# A nanobody against archaeal Rpp21

The target is Rpp21 from Archaea: MPRQSPKTKDLARAIARKRVAGLISLSEKALRDGNQELSRRYAELASKIQSHYRIRPSLRYRVCKNCGSILVPGITSSTRLSSSRGYIVVKCMVCGTELHKVYKK

The starting nanobody, numbered sequentially along its chain: QVQLQESGGGLVQAGGSLRLSCKASGITVSKNLMTWYRQAPGKERELVALINSRGDTNTVDSVKGRFTISRDNVQNTVYLEMNNLKPEDTAVYYCNAFDYRTRRNYWGQGTQVTVSS

A model of the two together, with the target as the first chain:
């Protein structure tokens, strides 16, 4: 297959970036409305698009890598500071998995 | 099949307390995600509290410090203890079970909570 032009590739990534953002928003609303299955479907689709187009930043802090749940602060995720180790601990409240967000530079 | 039965709702004065129960069958509450939702007349349904299989709990900001979710694994029952109730807490309260393995949600029929001023 011929290579896409730089302008075509940039346009595709821009569209994908907007779709990922929209799907994250839809996922959060579905969660708040009690439709957890639909929320996961939106989060899964967002993750597939992000991975396919290699969009940055990743959804590491928005979609739980263990259970696929949308991470909504104060609802499905919680945070605490680990100042002695230099990171923020983000816990998925759905499955209990923890991940670390480095905050120092 | 999976069944969830809420109970414990009723009419209570502002500042009062109620404890809701959600008895489950066909699904183990200690091995799955259990959530309380509520829906007031004319409003969208909203998440109130959750307890996961590890026993971690969370409540939304509007009820934090007033509502507590817990469970009894022997009775296979989830509770929502509601203290310092306010008229804006008036709603039908629903129990939800999310089965991690099948990814299916199950709902109870709801129990009415009415808080008078």
């Amino acid at each position: 297959m011929p290579r896409q032009s730089p302008k075509t590739k940039d346009l595709a990534r821009a569209i994908a970036r907007k779709r990922v953002a929209g799907l994250i928003s839809l996922s959060e609303k579905a969660l708040r409305d009690g439709n957890q299955e639909l929320s996961r479907r939106y989060a899964e689709l967002a993750s597939k698009i992000q991975s396919h187009y290699r969009i940055r930043p990743s959804l590491r802090y928005r979609v739980c890598k263990n259970c696929g749940s949308i991470l909504v602060p104060g609802i499905t995720s919680s945070t605490r500071l680990s100042s002695s180790r230099g990171y923020i601990v983000v816990k998925c409240m759905v499955c209990g998995t923890e991940l670390h967000k480095v905050y120092k530079k | 099949q999976v069944q969830l039965q809420e109970s414990g709702g009723g009419l209570v004065q502002a500042g009062g307390s109620l404890r809701l129960s959600c008895k489950a069958s066909g699904i183990t509450v200690s091995k799955n995600l259990m959530t309380w939702y509520r829906q007031a007349p004319g409003k969208e349904r909203e998440l109130v509290a959750l307890i996961n299989s590890r026993g971690d709990t969370n409540t939304v900001d509007s009820v934090k410090g007033r509502f507590t979710i817990s469970r009894d694994n022997v009775q296979n029952t989830v509770y929502l203890e509601m203290n310092n109730l306010k008229p804006e807490d008036t709603a039908v309260y629903y129990c939800n079970a999310f089965d991690y393995r099948t990814r299916r949600n199950y709902w109870g029929q709801g129990t009415q909570v009415t808080v008078s001023s």

Every structure and binding effect here is a model's prediction, presumably a reasonable guess, and none has been measured.

## Around the target's K91, M93 and R40

What happens with T35Q, D56E and F98L? In the binder, T35 grazes the target's Q36, D56 forms a salt bridge with its K91, and F98 rests against its R40. The modelled interaction gets weaker. Q35 gains a hydrogen bond to Q36 and E56 keeps the bridge, but L98 loses R40. Giving up the aromatic ring may be the cost, though the mutations can't be separated.

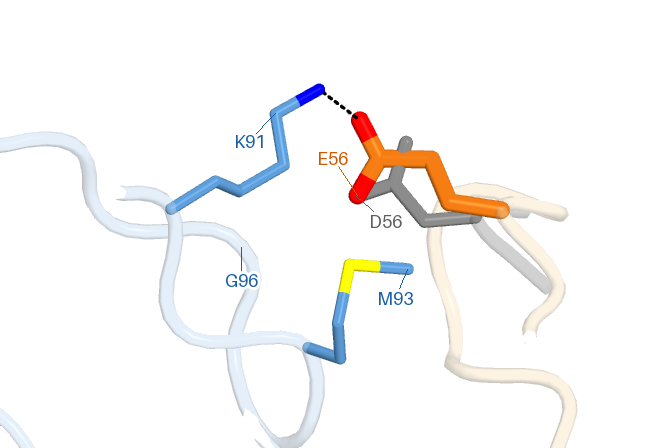
D56E beside the target's K91, M93 and G96, with the old side chain gray, the new one orange and target residues blue. These views use one predicted model apiece and draw its polar contacts as dashes; the text counts only contacts that most of the models share.

How does the starting design take L50S, T59P and F98V? L50 in CDR2 leans on the target's M93, T59 brushes its G74, and F98 in CDR3 meets its R40. Predicted affinity decreases sharply, and the model cannot place the binder reliably. Shrinking two hydrophobic side chains could remove needed packing, and proline could distort the backbone.

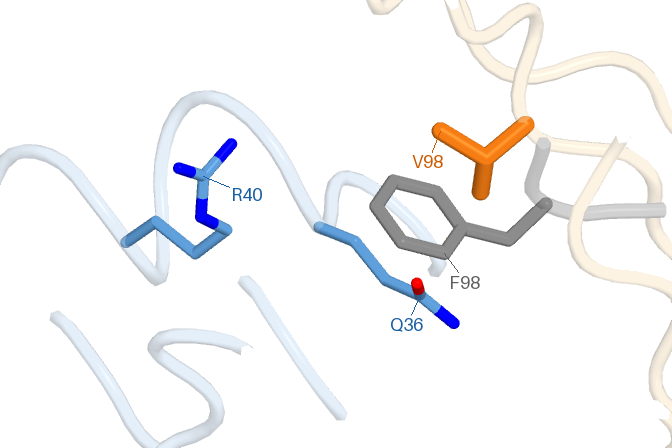
F98V near the target's Q36 and R40.

## CDR2 and the target's G74–I75 loop

What about N58S with R104A? N58 hydrogen-bonds to the backbone of the target's G74 and I75, while R104 in CDR3 has no lasting contact. The pair is predicted to stabilize the complex, and this mutant becomes the running best. S58 keeps the backbone bonds and adds contact with the target's M93, and the binder's L47 reaches the target's L31. Serine may let the surfaces settle closer, although A104, still out of contact, could help indirectly.

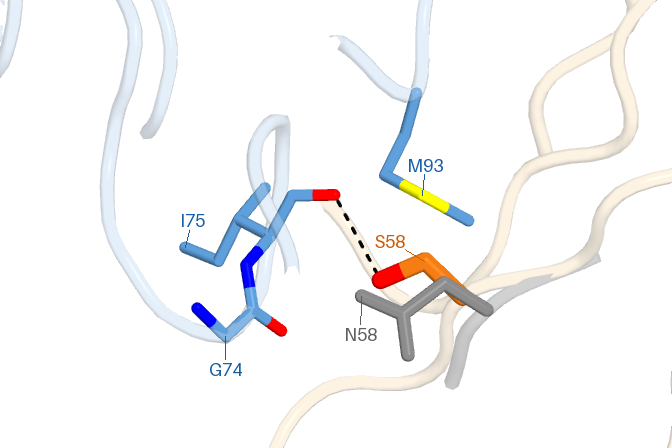
N58S with the target's G74, I75 and M93.

What does S58Y do at the same spot, where serine meets the target's G74, I75 and M93? It is predicted to be severely damaging. Y58 keeps the backbone bonds and presses against all three residues, but the binder's L47 loses the target's L31 and R32, and N52 loses its packing with the target's M93. The ring probably wedges neighbouring parts of the interface apart.

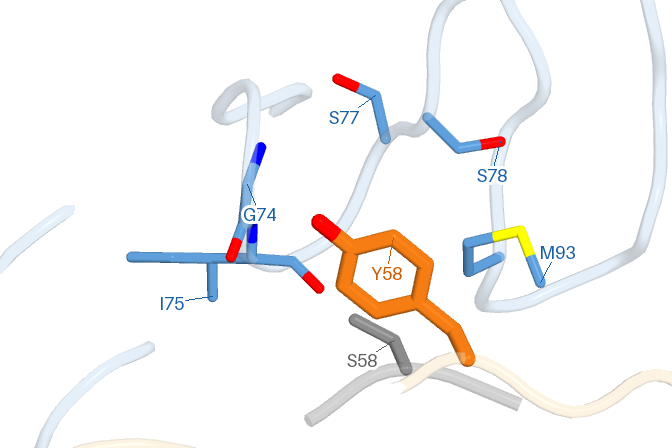
S58Y among the target's G74, I75, S77, S78 and M93.

How do N52I and R103S fare? N52 lies against the target's M93 and hydrogen-bonds to its backbone. R103 bonds to the backbone of the target's C67 and sits near the like-charged R40. Predicted affinity decreases. S103 replaces that repulsion with a hydrogen bond to R40, while I52 touches M93 without the backbone bond. Isoleucine has no polar group to offer, which may explain the decline.

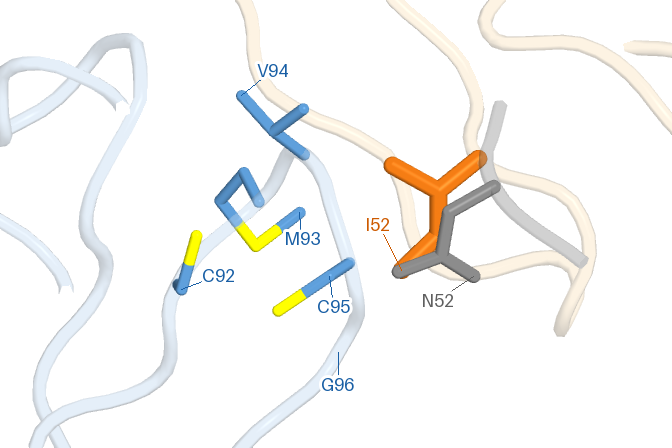
N52I along the target's C92, M93, V94, C95 and G96.

What comes of D56K, S58L and N96R? D56 pairs with the target's K91, S58 holds its G74–I75 loop, and N96 in CDR3 hydrogen-bonds to its Q36. The modelled interaction gets far weaker, with no trustworthy binding geometry. Lysine facing lysine, crowding at 58 and a long arginine at 96 are all plausible causes.

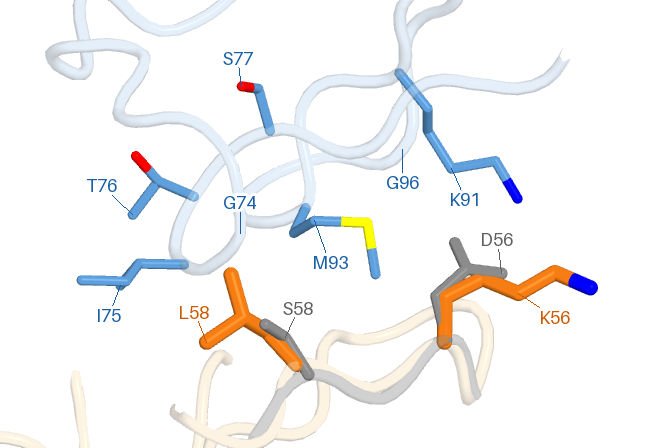
S58L and D56K, overlaid on the earlier design's pose, near the target's G74, I75, K91 and M93.

## The CDR loops and the target's Q36 and E37

What is the effect of T57M and N96I? T57 only skims the target's M93, and N96 bonds to its Q36. The pair is predicted to be tolerated, leaving the running best unchanged. M57 remains marginal and I96 makes no regular contact, so the bond from position 96 appears dispensable.

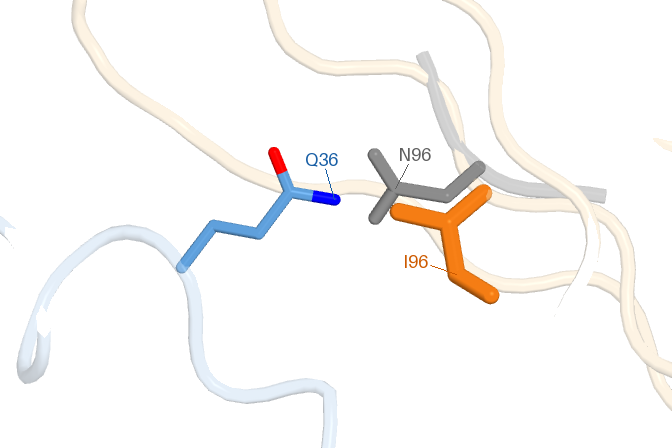
N96I next to the target's Q36.

What does F98Y do, adding a hydroxyl to the ring that rests against the target's R40? Predicted affinity increases, and the mutation is carried forward. Y98 now lies along the target's Q36 and E37 and hydrogen-bonds to E37. Nearby, the binder's R103 reaches E37 and N105 bonds to the backbone of Q36. Tyrosine probably suits this polar helix because it combines a flat packing surface with a polar tip.

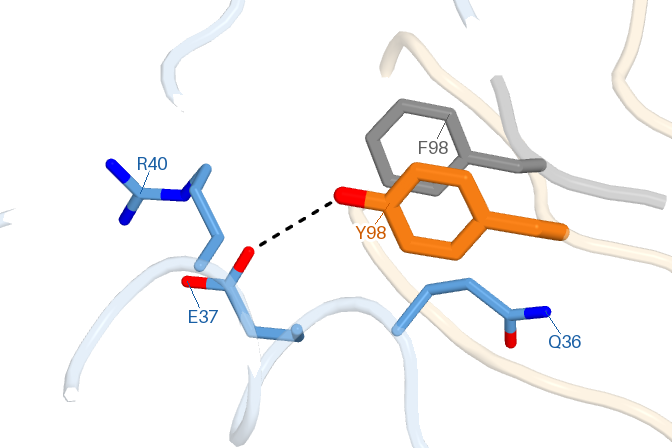
F98Y with the target's Q36, E37 and R40.

And T28L, at a CDR1 position with no persistent target contact? Predicted affinity stays about level, and the mutation is not kept. L28 also stays clear of the target, so its greater hydrophobicity has nothing to act on.

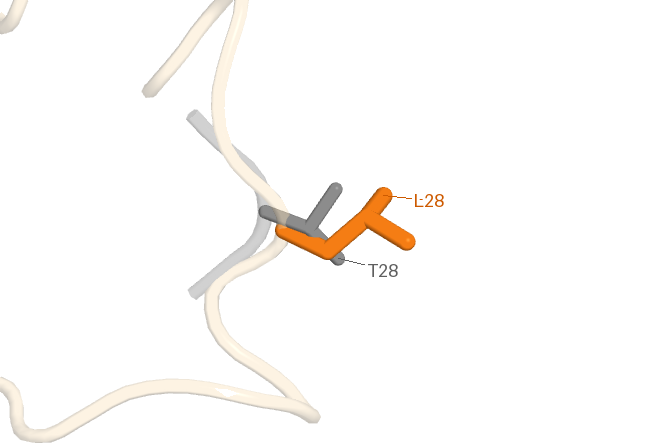
T28L, with no target residue close enough to draw.

What follows from S58N together with N105A? S58 meets the target's G74, I75 and M93, and N105 in CDR3 hydrogen-bonds to its G34 and Q36. The combination is predicted to destabilize the complex. N58 retains serine's contacts, but A105 hardly reaches Q36, and the binder's L47 again loses the target's L31. That echoes S58Y and hints at crowding, though alanine may also leave too little surface at 105.

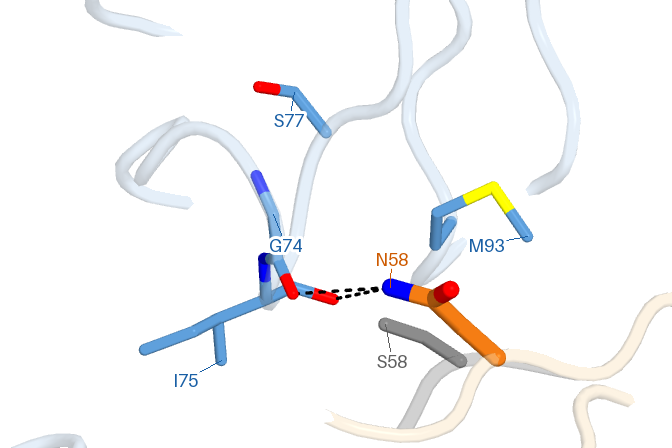
S58N near the target's G74, I75, S77 and M93.

## Along the target's K91–G96 stretch

How does the interface respond to L33W and N52W? L33 in CDR1 touches the target's V94, and N52 bonds to the backbone of its M93. The modelled interaction gets much weaker. Both tryptophans contact the target extensively, including T76 and V94, yet the backbone bonds from binder positions 52 and 54 disappear and L50 loses the target's M93. The big rings likely displace CDR2.

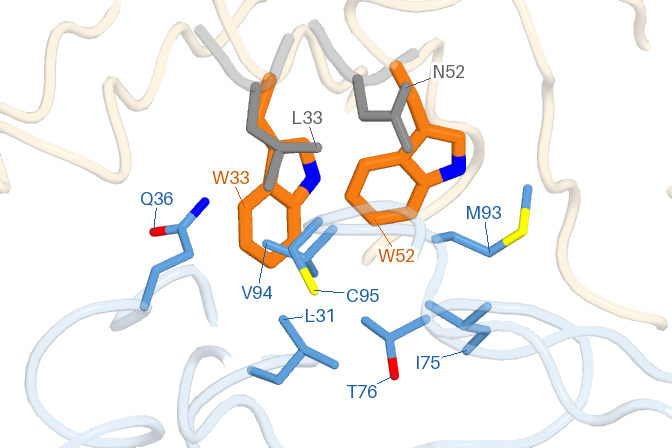
N52W and L33W among the target's L31, Q36, I75, T76, M93 and V94.

What about D56P, N96L and Y100L? D56 bridges to the target's K91, N96 brushes its G34 and Q36, and Y100 in CDR3 lies against its V94 and bonds to that backbone. This set is predicted to be damaging. L96 gains packing with G34, but P56 cannot form the salt bridge and L100 scarcely reaches V94. Either loss could be responsible.

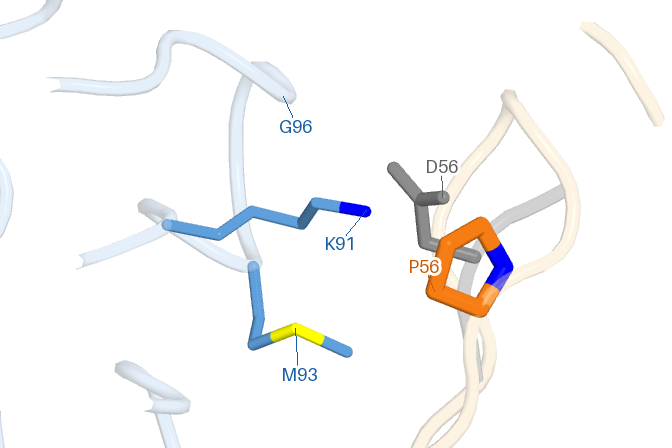
D56P beside the target's K91, M93 and G96.

Where do R54A, S58N and Y98F lead? R54 touches the target's G96 and bonds to its backbone, S58 meets its G74, I75 and M93, and Y98 bonds to its E37. Predicted affinity decreases steeply. A54 falls out of contact, N58 loses M93, and F98 returns to the target's R40 without the E37 bond. Two of these mutations undo changes from earlier improvements, so the drop can't be assigned to alanine alone.

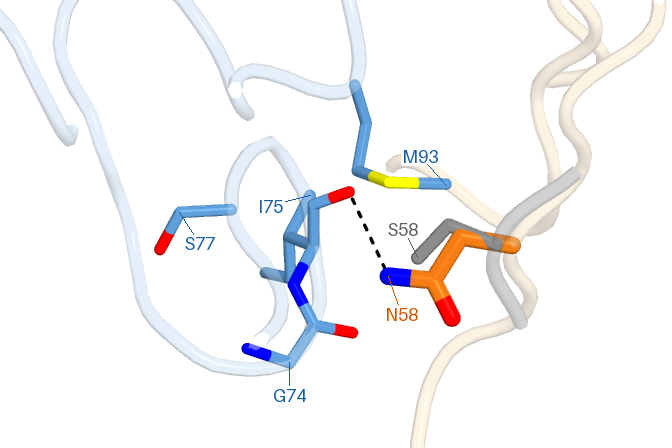
S58N with the target's G74, I75, S77 and M93.

What do L50V, D56Y and N96E bring? L50 contacts the target's M93, D56 pairs with its K91, and N96 lightly meets its G34 and Q36. They are predicted to destabilize the complex greatly, and the model finds no convincing placement. Valine shortens a hydrophobic contact, tyrosine removes the charge opposite K91, and glutamate brings charge into the interface; any might contribute.

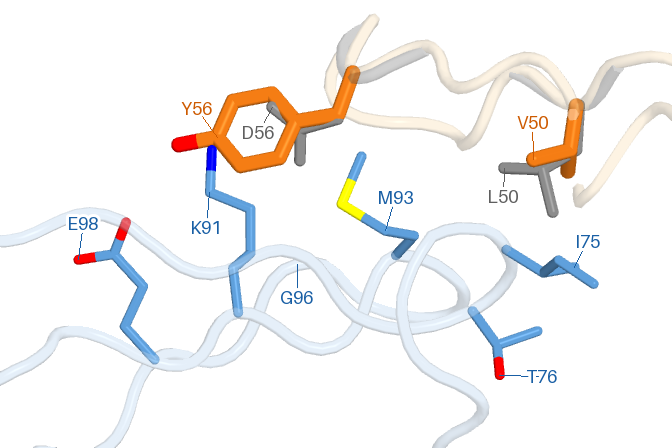
D56Y and L50V, overlaid on the earlier design's pose, near the target's I75, T76, K91 and M93.

## The flanks of CDR2 and CDR3

What results from R54K, D99N and N105L? R54 bonds to the backbone of the target's G96, D99 has no consistent contact, and N105 bonds to the target's G34 and Q36. The set is predicted to be advantageous and becomes the running best. K54 preserves the G96 contacts, N99 stays out of contact, and L105 trades hydrogen bonds for packing against the target's N35. The binder's N96 regains its bond to Q36, while Y100 loses its bond to the target's V94. Leucine may cover this loop better, but no mutant tests it alone.

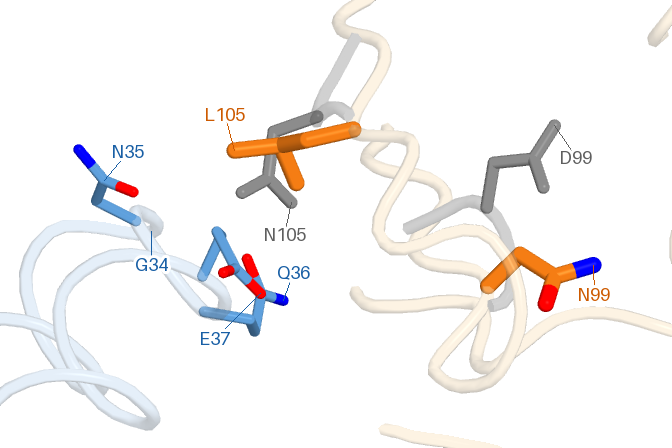
N105L and D99N near the target's G34, N35, Q36 and E37.

How do N52M and R103Q compare? N52 bonds to the backbone of the target's M93, and R103 lies across its E37 and R40. The modelled interaction gets weaker. Q103 hydrogen-bonds to R40, but M52 keeps only packing with M93, and the binder's K54 and D56 lose some packing too. As with isoleucine and tryptophan at 52, the missing backbone bond is a likely contributor.

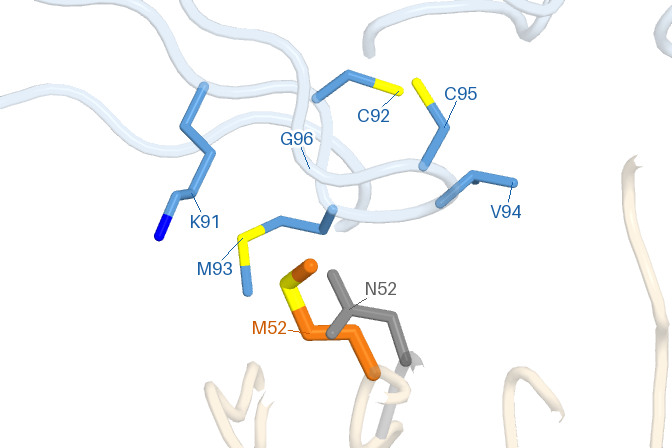
N52M along the target's K91, C92, M93, V94, C95 and G96.

What happens with L33V, N96S and R103D? L33 touches the target's V94, N96 bonds to its G34 and Q36, and R103 sits by its E37 and R40. Predicted affinity hardly moves, so the running best stands. V33 keeps V94, S96 keeps Q36, and D103 turns repulsion from R40 into a salt bridge. That gain may be offset as the binder's Y98 loses its E37 bond and L105 loses the target's N35.

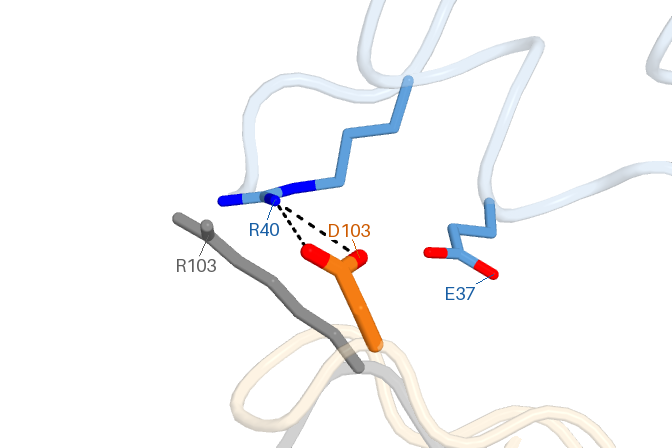
R103D with the target's E37 and R40.

What does K54E do, reversing the charge of a side chain that bonds to the backbone of the target's G96? It is predicted to be tolerated, though it is not carried forward. E54 leaves G96 and forms a salt bridge with the target's K91. One polar contact seemingly substitutes for the other.

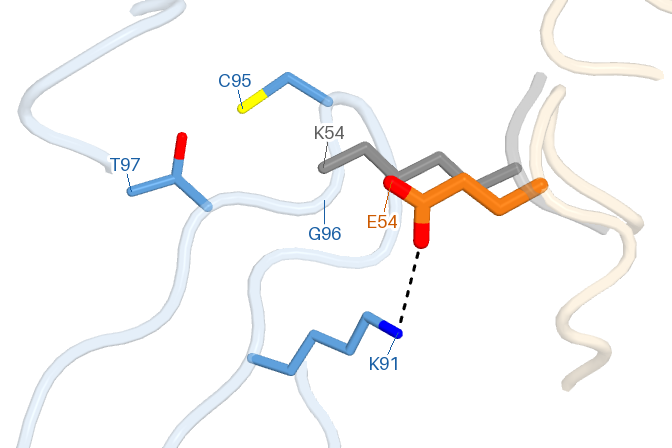
K54E near the target's K91, C95, G96 and T97.

And T59Q, where threonine just grazes the target's G74? The modelled interaction is essentially unchanged, and the running best stays. Q59 is equally peripheral, so the extra length apparently adds nothing.

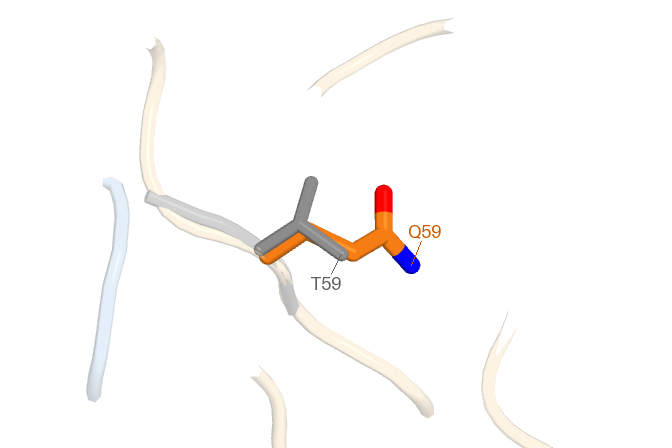
T59Q, with no target residue near enough to show.

## What the target wants

The best design overall carries R54K, N58S, F98Y, D99N, R104A and N105L. Its predicted affinity is far higher than the starting design's, and its interface is modelled with confidence.

Its sequence: QVQLQESGGGLVQAGGSLRLSCKASGITVSKNLMTWYRQAPGKERELVALINSKGDTSTVDSVKGRFTISRDNVQNTVYLEMNNLKPEDTAVYYCNAYNYRTRALYWGQGTQVTVSS

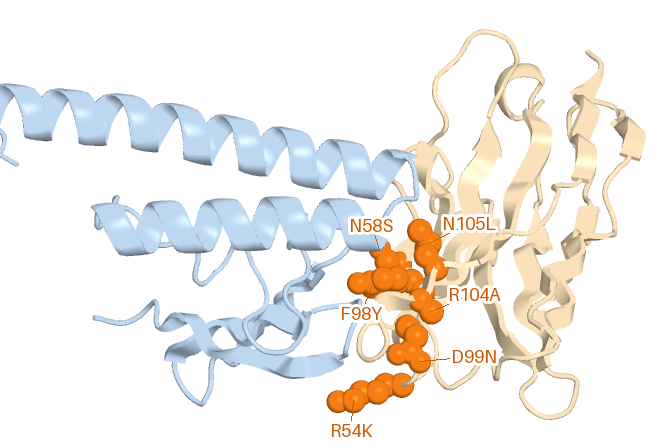
The final complex, with the target pale blue, the binder pale orange and side chains that differ from the start as orange spheres.

In CDR2, the predictions favor a small serine at 58 against the target's G74–I75 backbone and asparagine at 52 for the backbone of its M93. Position 56 seems to want an acid opposite the target's K91, and 54 a long, charged side chain that reaches G96 or K91. The evidence is firmest for avoiding bulk at 58, since the mutations at 52 and 56 always come with others.

In CDR3, the best-supported choice is tyrosine at 98, along the target's Q36 and E37. Leucine at 105 and tyrosine at 100 belong to the favored design, though neither is isolated. Positions 28, 57 and 59 accept some change, as do 96 and 103 in certain combinations.

The framework also carries the interface, although none of these residues is varied: Y37, R45, L47 and W107 meet the target's L31–G34 stretch, and E44 pairs with its K29. Alongside them, the predictions favor keeping a modest hydrophobic residue at 33 and leucine at 50. They argue against tryptophans at 33 and 52 together, and against trading CDR2's backbone hydrogen bonds for extra hydrophobic contact.